Fitting a helical minibinder to guanylate kinase

This site on guanylate kinase, from the Wolbachia endosymbiont of Brugia malayi, mixes aromatic and aliphatic side chains with charged groups and exposed backbone. A binder has to cover the nonpolar parts without burying polar groups that have no partner. Every structure and binding outcome described here is computed, not measured.

Target sequence: MAVENEGVLLVLSSPSGAGKTTILERLLERSTNLVRSVSMTTRKPRPGEINGKDYFFVTKKEFHELCEAGQMLEYARVFENFYGIPKSFIEQNLSSGISVLLSIDWQGAFHLFELMREKVISVFILPPSMEELRLRLQKRNSDSASEIEHRLAEAQKEMSKRDKYDYVVINDDIDKSVEEISSILDKERLKRSGV

Starting binder, 79 residues: MSDREIEEIARALREAGLAETFREFMELQLEQLVGAYRRARRRGKDARAIRRQIASTIRLILALGESELAEEVYREIIQ

Structure prediction before any mutation:
């Protein structure tokens, strides 16, 4: 008799510059039964942002009506705009044995921990060191020295939130980080087999 | 998702005036699933769960409105 597994909601967070985007792309390419959930927002897209990739952009009216139709798993207001996590895509995939990857900051992650801790597997991705993070931020060439120090201070604050996550992964080698997170996902799925 | 659950969701979204917006969202997600399906097939990996989710996603899309993408994917992957 085959054991049926539900998918898990894999939540990834990291400070800016720790390589989360590359890890996410590699996980999606290598993993079986893993898809990404893209959040919705009412803010206007910035230059270079692509609808359906960065966010799914909707009007405030549409956002409100999606909430009333029960199609938002979690949402928050940031200044004059809303950000939300679509509900049905996540639920359909998890119930079908497909895991869902959700890349969000620590604030959104903590909200999900309160709402659905049992279904969430959370990973915080760290850079190898603050010095390596500084070097990566300096390499962008678009920021002043004072902007880089501000980003480092924000990154330190974000990294201080890692203790609430199930796992912490230090990203020194992208391939090894992807393998480590893939192994975490496999292990957690095995623990949930026979549900 | 059962056909009953799909129709209930679709009806609620149509009544709210959201059918087109949500169909477009689901079409973007369908493209993601198709990509994942094709990668799994190229690598000789099990793609049965993804294929089932593609079928379910197609049913919801078509319950929300006409979709050339959903019809093309159905013919190519589900049949």
């Amino acid at each position: 008799m085959a054991v049926e597994n539900e998918g898990v909601l894999l939540v990834l967070s990291s400070p800016s510059g720790a390589g989360k985007t590359t890890i996410l792309e590699r996980l999606l390419e290598r993993s079986t039964n893993l898809v990404r959930s893209v959040s919705m927002t009412t803010r206007k897209p910035r230059p270079g942002e692509i609808n359906g990739k960065d966010y799914f952009f909707v009007t405030k009216k549409e956002f409100h009506e999606l909430c009333e139709a029960g199609q938002m798993l979690e949402y928050a207001r940031v200044f004059e705009n809303f950000y939300g996590i679509p509900k049905s895509f996540i639920e359909q995939n998890l119930s079908s044995g497909i895991s869902v990857l959700l890349s969000i900051d620590w604030q959104g992650a903590f909200h999900l921990f309160e709402l659905m801790r049992e279904k969430v597997i959370s990973v915080f991705i760290l850079p190898p060191s603050m010095e390596e993070l500084r070097l990566r931020l300096q390499k962008r060439n678009s920021d002043s020295a004072s902007e880089i120090e501000h980003r480092l201070a924000e990154a330190q604050k974000e990294m201080s939130k890692r203790d609430k996550y199930d796992y912490v992964v230090i990203n020194d080698d992208i391939d090894k980080s992807v393998e480590e997170i893939s192994s975490i996902l496999d292990k957690e799925r095995l623990k949930r087999s026979g549900v | 998702m059962s056909d009953r659950e799909i129709e209930e969701i679709a009806r609620a979204l149509r009544e709210a005036g959201l059918a087109e917006t949500f169909r477009e969202f689901m079409e973007l997600q369908l493209e993601q699933l198709v990509g994942a399906y094709r990668r799994a097939r190229r690598r000789g990996k099990d793609a049965r769960a993804i294929r089932r989710q593609i079928a379910s996603t197609i049913r919801l899309i078509l319950a929300l409105g006409e979709s050339e993408l959903a019809e093309e994917v159905y013919r190519e992957i589900i049949q």

At the start, the binder's second helix lays Leu18, Thr21, Phe22, Phe25, Leu28 and Gln29 across a target surface that includes Phe56, Leu66, Pro86 and Phe89. Each candidate is made from the best design so far, the current lead, and compared with it.

The Lys45Leu candidate is predicted to bind about as tightly as the starting design. This binder loop residue rests against target Thr32 as either lysine or leucine, which suggests that the contact does not need a charge. The starting design remains the lead.

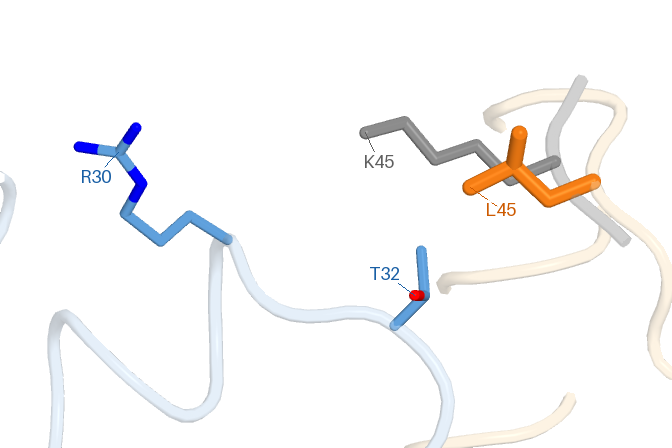
Lys45Leu beside target Arg30 and Thr32, with the old side chain in gray, the new one in orange and target residues in blue. Here and below, any dashes link polar atoms that lie close in one sampled model; the text counts only contacts that most of the models share.

Together, Met1His, Phe22Thr and Leu28His are predicted to make binding far weaker. In the lead, these binder positions touch target Gln92, Leu66 and Gln71, and Gly52 and Phe56, respectively. The candidate has no reliable placement on the target. Lost hydrophobic surface is a plausible cause, but no single mutation can be blamed.

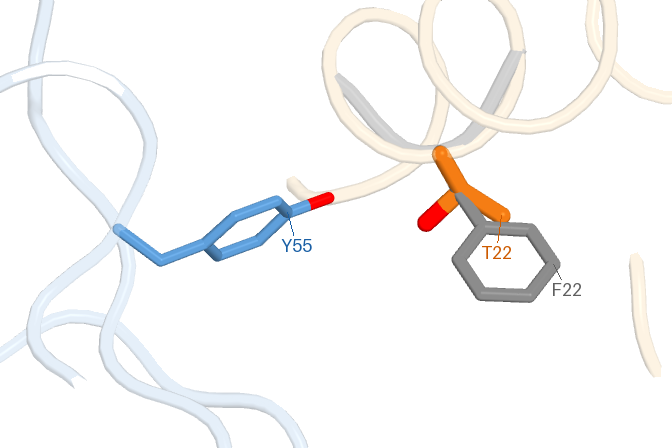
Phe22Thr near target Tyr55, with the lead overlaid on the candidate's pose.

With Met1Tyr, Leu13Gln and Thr21Lys, predicted binding is probably weaker. Binder Lys21 replaces a hydrogen bond to target Glu62 with a salt bridge, binder Tyr1 reaches target Ser88, and position 13 still only grazes the surface. However, binder Phe22 loses target Leu66, and binder Leu18 loses target Glu62. The new interactions may not repay that packing, and the lead stands.

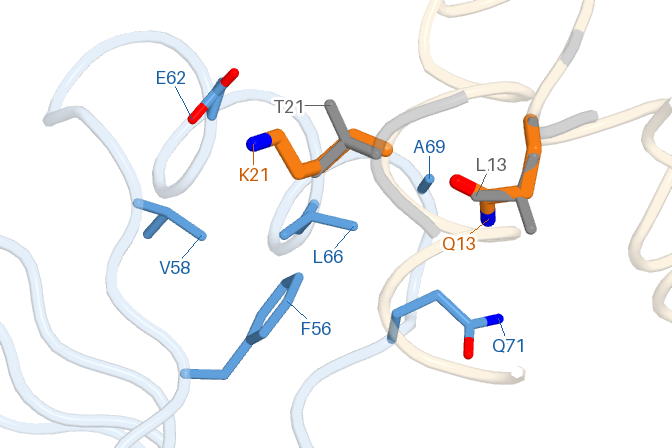
Thr21Lys and Leu13Gln with target Phe56, Glu62, Leu66, Ala69 and Gln71.

The candidate carrying Leu18Tyr and Ile50Tyr is predicted to bind far more weakly. Binder Leu18 had sat against target Glu62, Glu65 and Leu66, while binder Ile50 skimmed target Asn33 and Ile98. No dependable complex emerges with the tyrosines, possibly because one or both rings are too bulky.

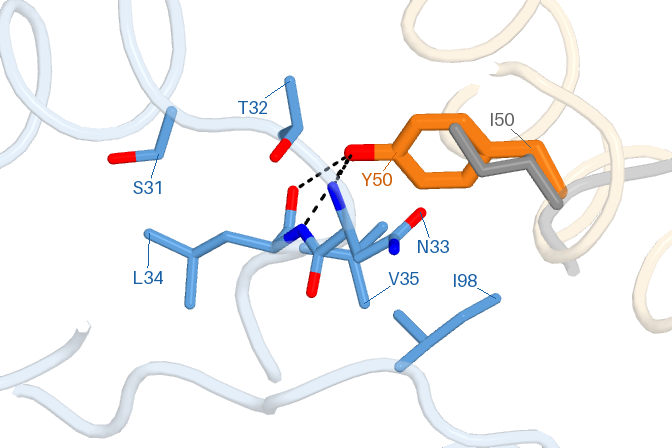
Ile50Tyr with target Thr32, Asn33, Val35 and Ile98.

Gln32Glu, Ala40Leu and Ile50Leu give a design predicted to bind far more tightly. All three positions had little or no steady contact. Now binder Glu32 forms a salt bridge with target Arg36, binder Leu40 reaches target Thr32, and Leu50, on the binder's third helix, settles against target Ile98. Charge pairing and added packing could both contribute, though their shares are unknown. This candidate becomes the current lead.

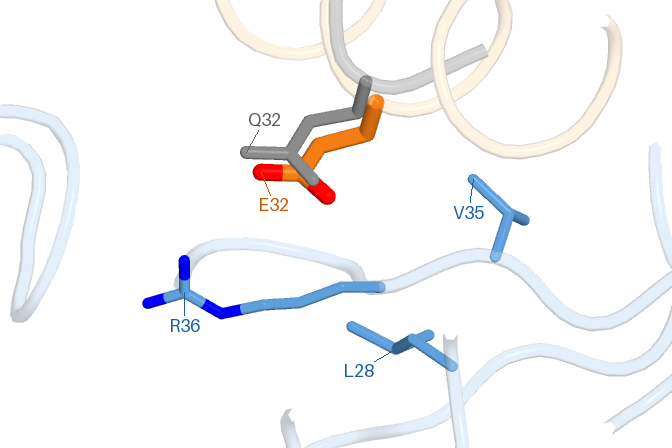
Gln32Glu with target Leu28, Val35 and Arg36.

Predicted binding is far weaker with Leu18Arg, Phe22Ser and Leu33Trp. The first two mutations replace hydrophobic partners of target Leu66 with polar residues, and the third puts a large ring where leucine met target Val35 and Phe89. Any of these could disrupt the fit, and the modelled placement is too uncertain to say which.

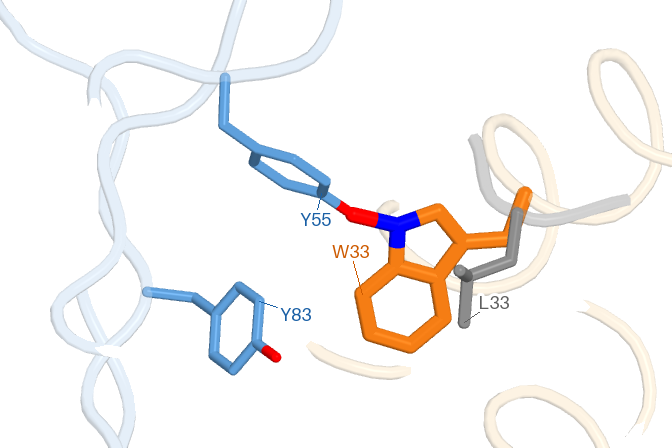
Leu33Trp near target Tyr55 and Tyr83, with the lead overlaid on the candidate's pose.

A candidate combining Leu28Ile, Glu32Gln and Ser56Ala is predicted to bind more weakly. Binder position 28 keeps target Gly52 and Phe56, and binder position 56 stays marginal beside target Gln92. The clearest change is that neutral Gln32 gives up the salt bridge and packing with target Arg36, which points to a useful role for the binder's negative charge.

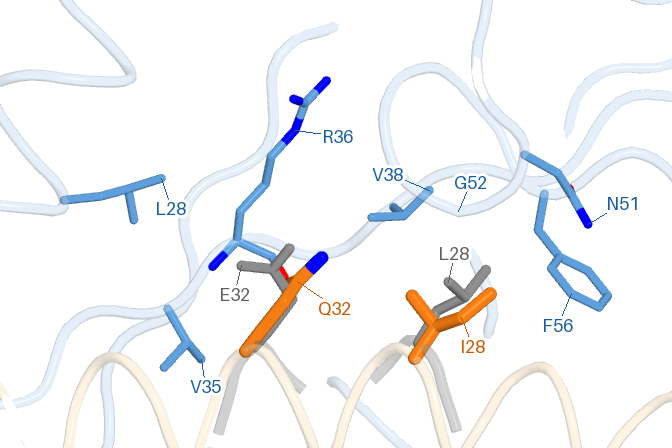
Leu28Ile and Glu32Gln with target Arg36, Val38, Gly52 and Phe56.

With Leu28Ile alone, the binder is predicted to bind slightly more tightly. Isoleucine, which branches closer to the backbone, keeps target Gly52 and Phe56 and also touches target Val38. The mutation is carried forward. It also implies that the preceding loss comes from Glu32Gln or Ser56Ala, with the contacts pointing to the former.

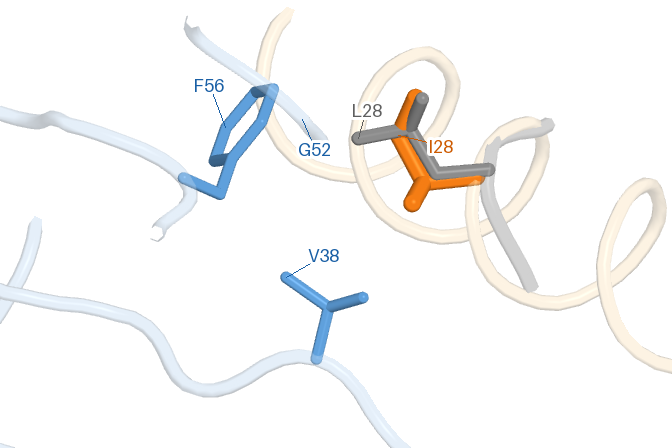
Leu28Ile with target Val38, Gly52 and Phe56.

Leu18Ala with Gln29Met tightens predicted binding slightly. Binder Ala18 lets go of target Glu62 but retains Glu65 and Leu66. Binder Met29 trades a hydrogen bond to target Ser37 for packing against Ser37 and Val38, while keeping Phe89. A flexible nonpolar chain seems suited to that patch, although neither mutation is tested alone. Both enter the current lead.

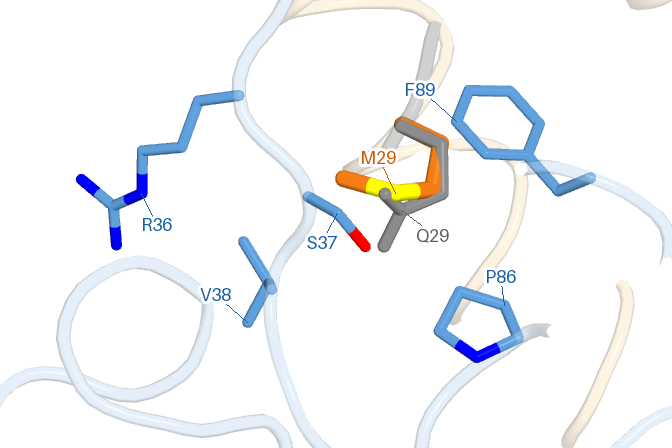
Gln29Met with target Ser37, Val38, Pro86 and Phe89.

The Met26Glu candidate is predicted to bind slightly more tightly and becomes the lead. Methionine had leaned on target Phe89, which glutamate only brushes, so the direct contact does not explain the gain. The benefit may be indirect: binder Phe25 now meets target Phe89, binder Thr21 reaches target Leu66, and binder Glu32 forms a salt bridge with target Lys53.

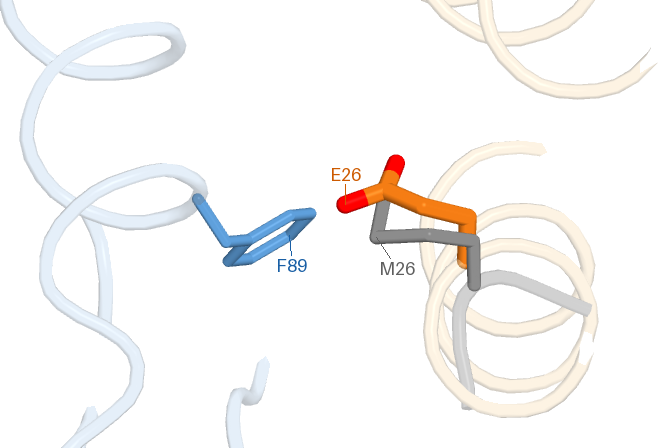
Met26Glu beside target Phe89.

Ile28Ala leaves predicted binding essentially unchanged. The short alanine loses target Phe56 and hardly reaches Gly52, while binder Leu33 regains target Phe89. Packing at binder position 28 therefore appears dispensable, or is offset by shifts nearby. The lead keeps isoleucine.

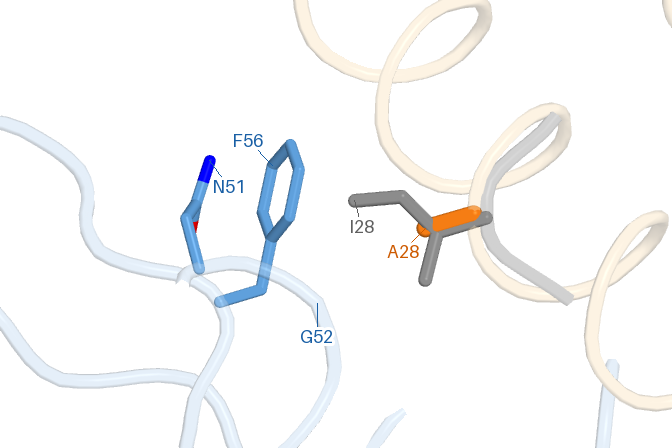
Ile28Ala with target Asn51, Gly52 and Phe56.

With Met1His, the design is predicted to bind more weakly. Either residue at the binder's N terminus lies against target Gln92, so that contact offers no explanation. Farther away, binder Phe25 loses target Met72 and Phe89 as the binder's first helix gains contacts, perhaps reflecting a less favorable seating. Met1 is retained.

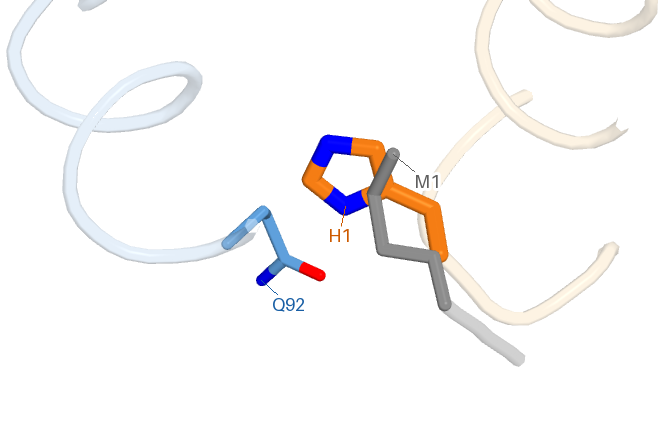
Met1His beside target Gln92.

The combination of Leu13Ser, Met29Asn and Arg43His is predicted to bind far more weakly. In the lead, binder Leu13 covers target Ala69 and Gln71, binder Met29 lies against target Ser37, Val38 and Phe89, and binder Arg43 hydrogen-bonds to the backbone of target Arg30 and Ser31. The candidate finds no trustworthy pose. Its shorter side chains may withdraw support from several parts of the interface at once.

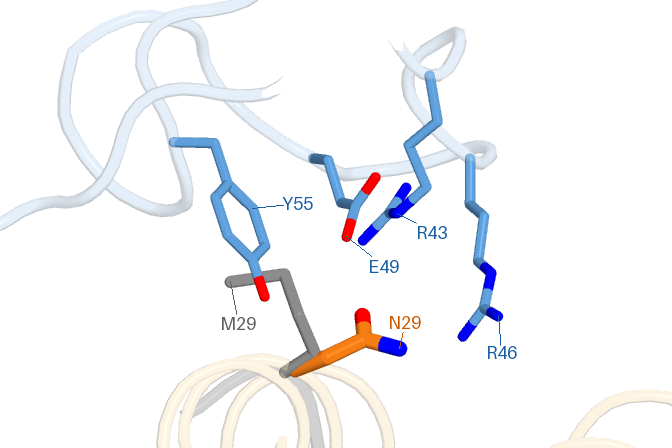
Met29Asn near target Arg43, Arg46, Glu49 and Tyr55, with the lead overlaid on the candidate's pose.

Phe22Tyr and Phe25Tyr together weaken predicted binding. Both tyrosines find hydrogen bonds, binder Tyr22 with target Ser88 and binder Tyr25 with the backbone of target Val38. Yet the first ring leaves target Gln71, and the second exchanges target Met72 and Phe89 for Val38 and Met40. Satisfying the hydroxyl groups may pull the rings out of better packing, and a new hydrogen bond must also repay the loss of water around it.

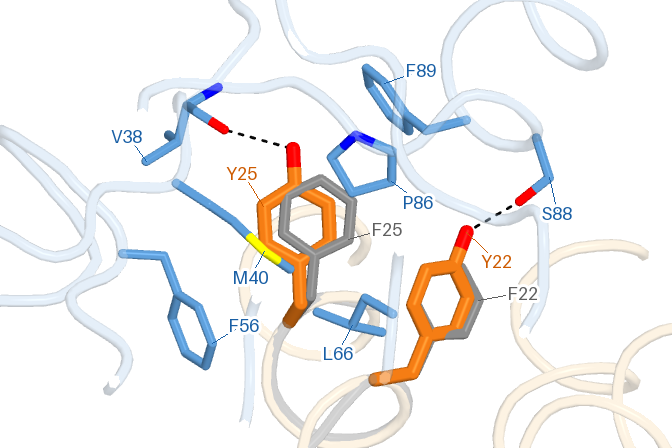
Phe25Tyr and Phe22Tyr with target Val38, Phe56, Leu66, Pro86 and Ser88.

Pairing Ala18Ile with Phe22Tyr makes no appreciable difference to predicted binding, and neither is kept. Binder Ile18 adds target Glu62, while binder Tyr22 stays on target Leu66 and Gln71 and hydrogen-bonds to the latter. Tyrosine is thus tolerated at position 22 in this setting, which makes Phe25Tyr the likelier cause of the preceding loss without proving it.

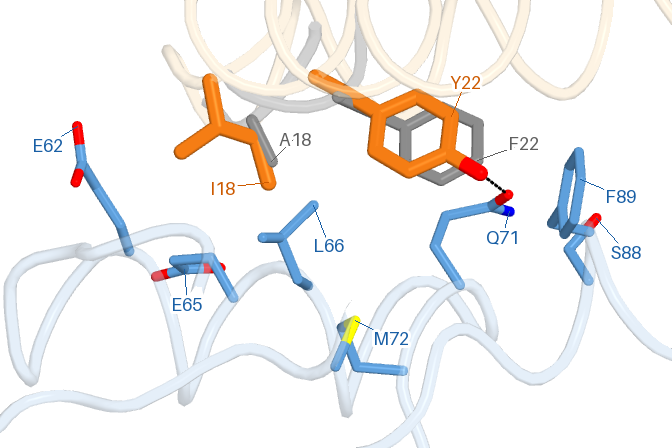
Phe22Tyr and Ala18Ile with target Glu62, Glu65, Leu66 and Gln71.

The Ile9Lys candidate is predicted to bind about as tightly as the current lead, which stays in place. On the binder's first helix, isoleucine only skims target Gln71, and lysine makes similarly light contact with target Gln71 and Ser88. The position seems peripheral enough to accept a charge.

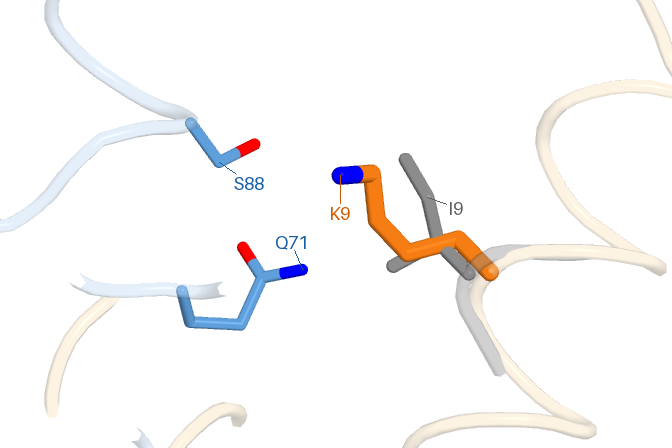
Ile9Lys with target Gln71 and Ser88.

For Phe25Tyr with Met29Gln, the prediction is far weaker binding. The lead's Phe25 and Met29 jointly cover a target patch that includes Val38, Phe56, Met72, Pro86 and Phe89, and the candidate cannot be placed reliably. Each replacement has appeared in a design that keeps its pose, so adding polarity at both positions may be more than this patch tolerates.

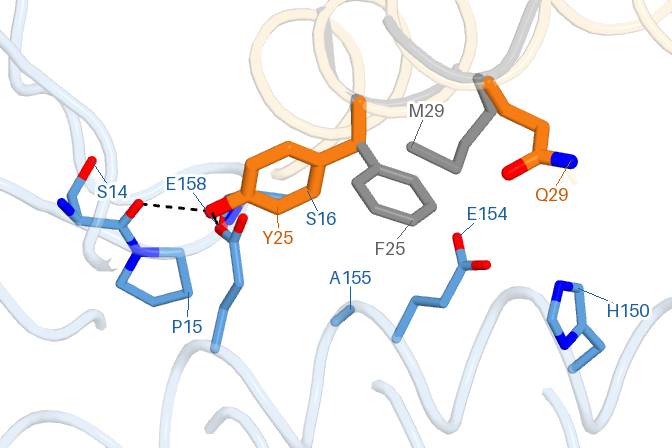
Phe25Tyr and Met29Gln near target Ser14, Pro15, His150 and Glu154, with the lead overlaid on the candidate's pose.

Ala18Val and Arg39Lys yield a candidate predicted to bind far more weakly. Binder Ala18 had touched target Glu65 and Leu66, while binder Arg39 lay along target Leu28 and Glu29 and hydrogen-bonded to the backbone of the former. No convincing pose remains. Since position 18 accommodates leucine, alanine and isoleucine, losing arginine's reach and hydrogen-bonding geometry is a plausible cause, although valine's poor helix propensity could also matter.

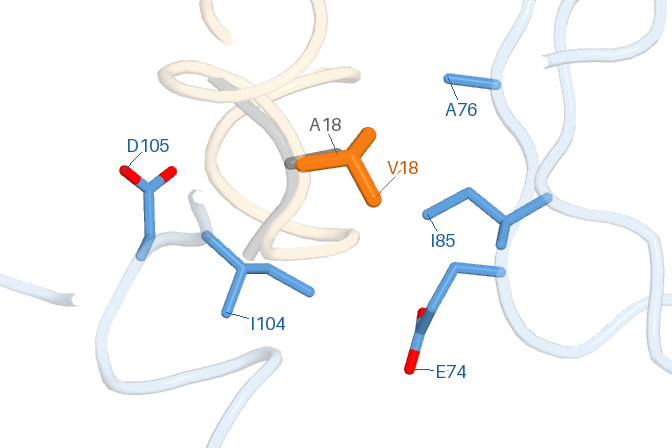
Ala18Val near target Glu74, Ala76, Ile85 and Ile104, with the lead overlaid on the candidate's pose.

With Ala16Tyr, the binder is predicted to bind more weakly. The ring, on the first helix, keeps alanine's contact with target Ala69 and adds Glu68. Meanwhile binder Leu13 loses target Ala69, and binder Thr21 loses its packing against target Glu62 and Leu66. The extra bulk may prop these neighbors away from the surface, and alanine stays.

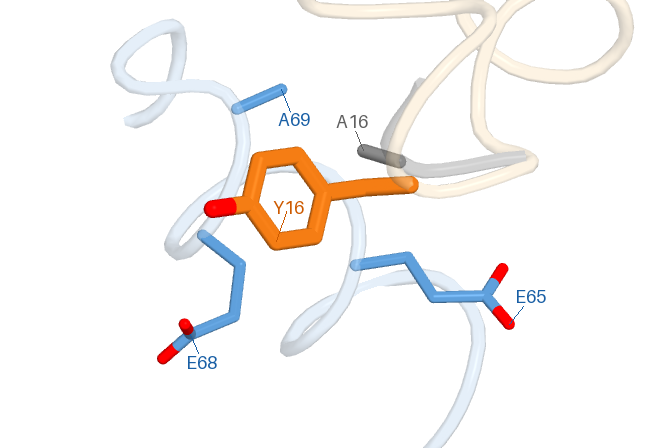
Ala16Tyr with target Glu65, Glu68 and Ala69.

The best design overall is the Met26Glu candidate, which carries Leu18Ala, Met26Glu, Leu28Ile, Gln29Met, Gln32Glu, Ala40Leu and Ile50Leu. It is predicted to bind far more tightly than the start, and its interface is modelled with confidence.

Final sequence: MSDREIEEIARALREAGAAETFREFEEIMLEELVGAYRRLRRRGKDARALRRQIASTIRLILALGESELAEEVYREIIQ

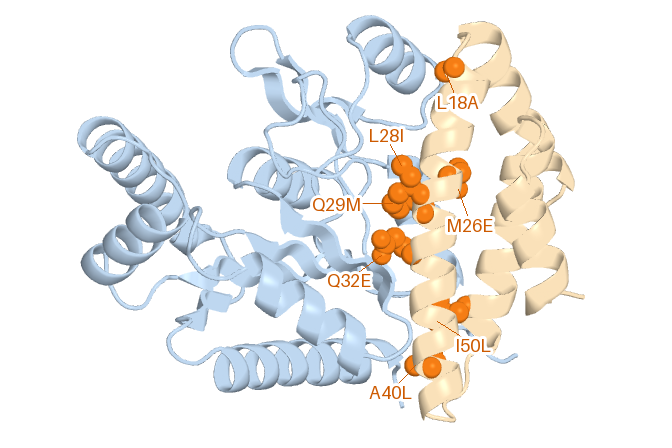
The whole final complex, with the target in pale blue, the binder in pale orange and side chains that differ from the start as orange spheres.

The predictions favor a nonpolar face on the binder's second helix. Binder Phe25 sits at its center, against target Phe56, Met72, Pro86 and Phe89. It is flanked by an aromatic ring at position 22, against target Leu66 and Gln71, and by methionine at position 29, against target Val38 and Phe89. Binder Thr21 and Leu33 extend this face.

Beyond it, the predictions favor glutamate at binder position 32, within reach of target Arg36 and Lys53, and leucines at positions 40 and 50, against target Thr32 and Ile98. These three arrive together in the largest predicted gain. Binder Arg39 and Arg43 hydrogen-bond to the target backbone and appear worth keeping, though neither is changed alone. Methionine is preferred to histidine at binder position 1, and glutamate slightly to methionine at 26. Positions 9, 28 and 45 accept the single substitutions tried.

The predictions argue against added polarity at binder positions 25 and 29, and against a bulky ring at 16. Combinations that put a small polar residue at 22, or tyrosine or arginine at 18, also fare badly. On this target, an extra hydrogen bond or salt bridge is not expected to help if it costs packing at the center.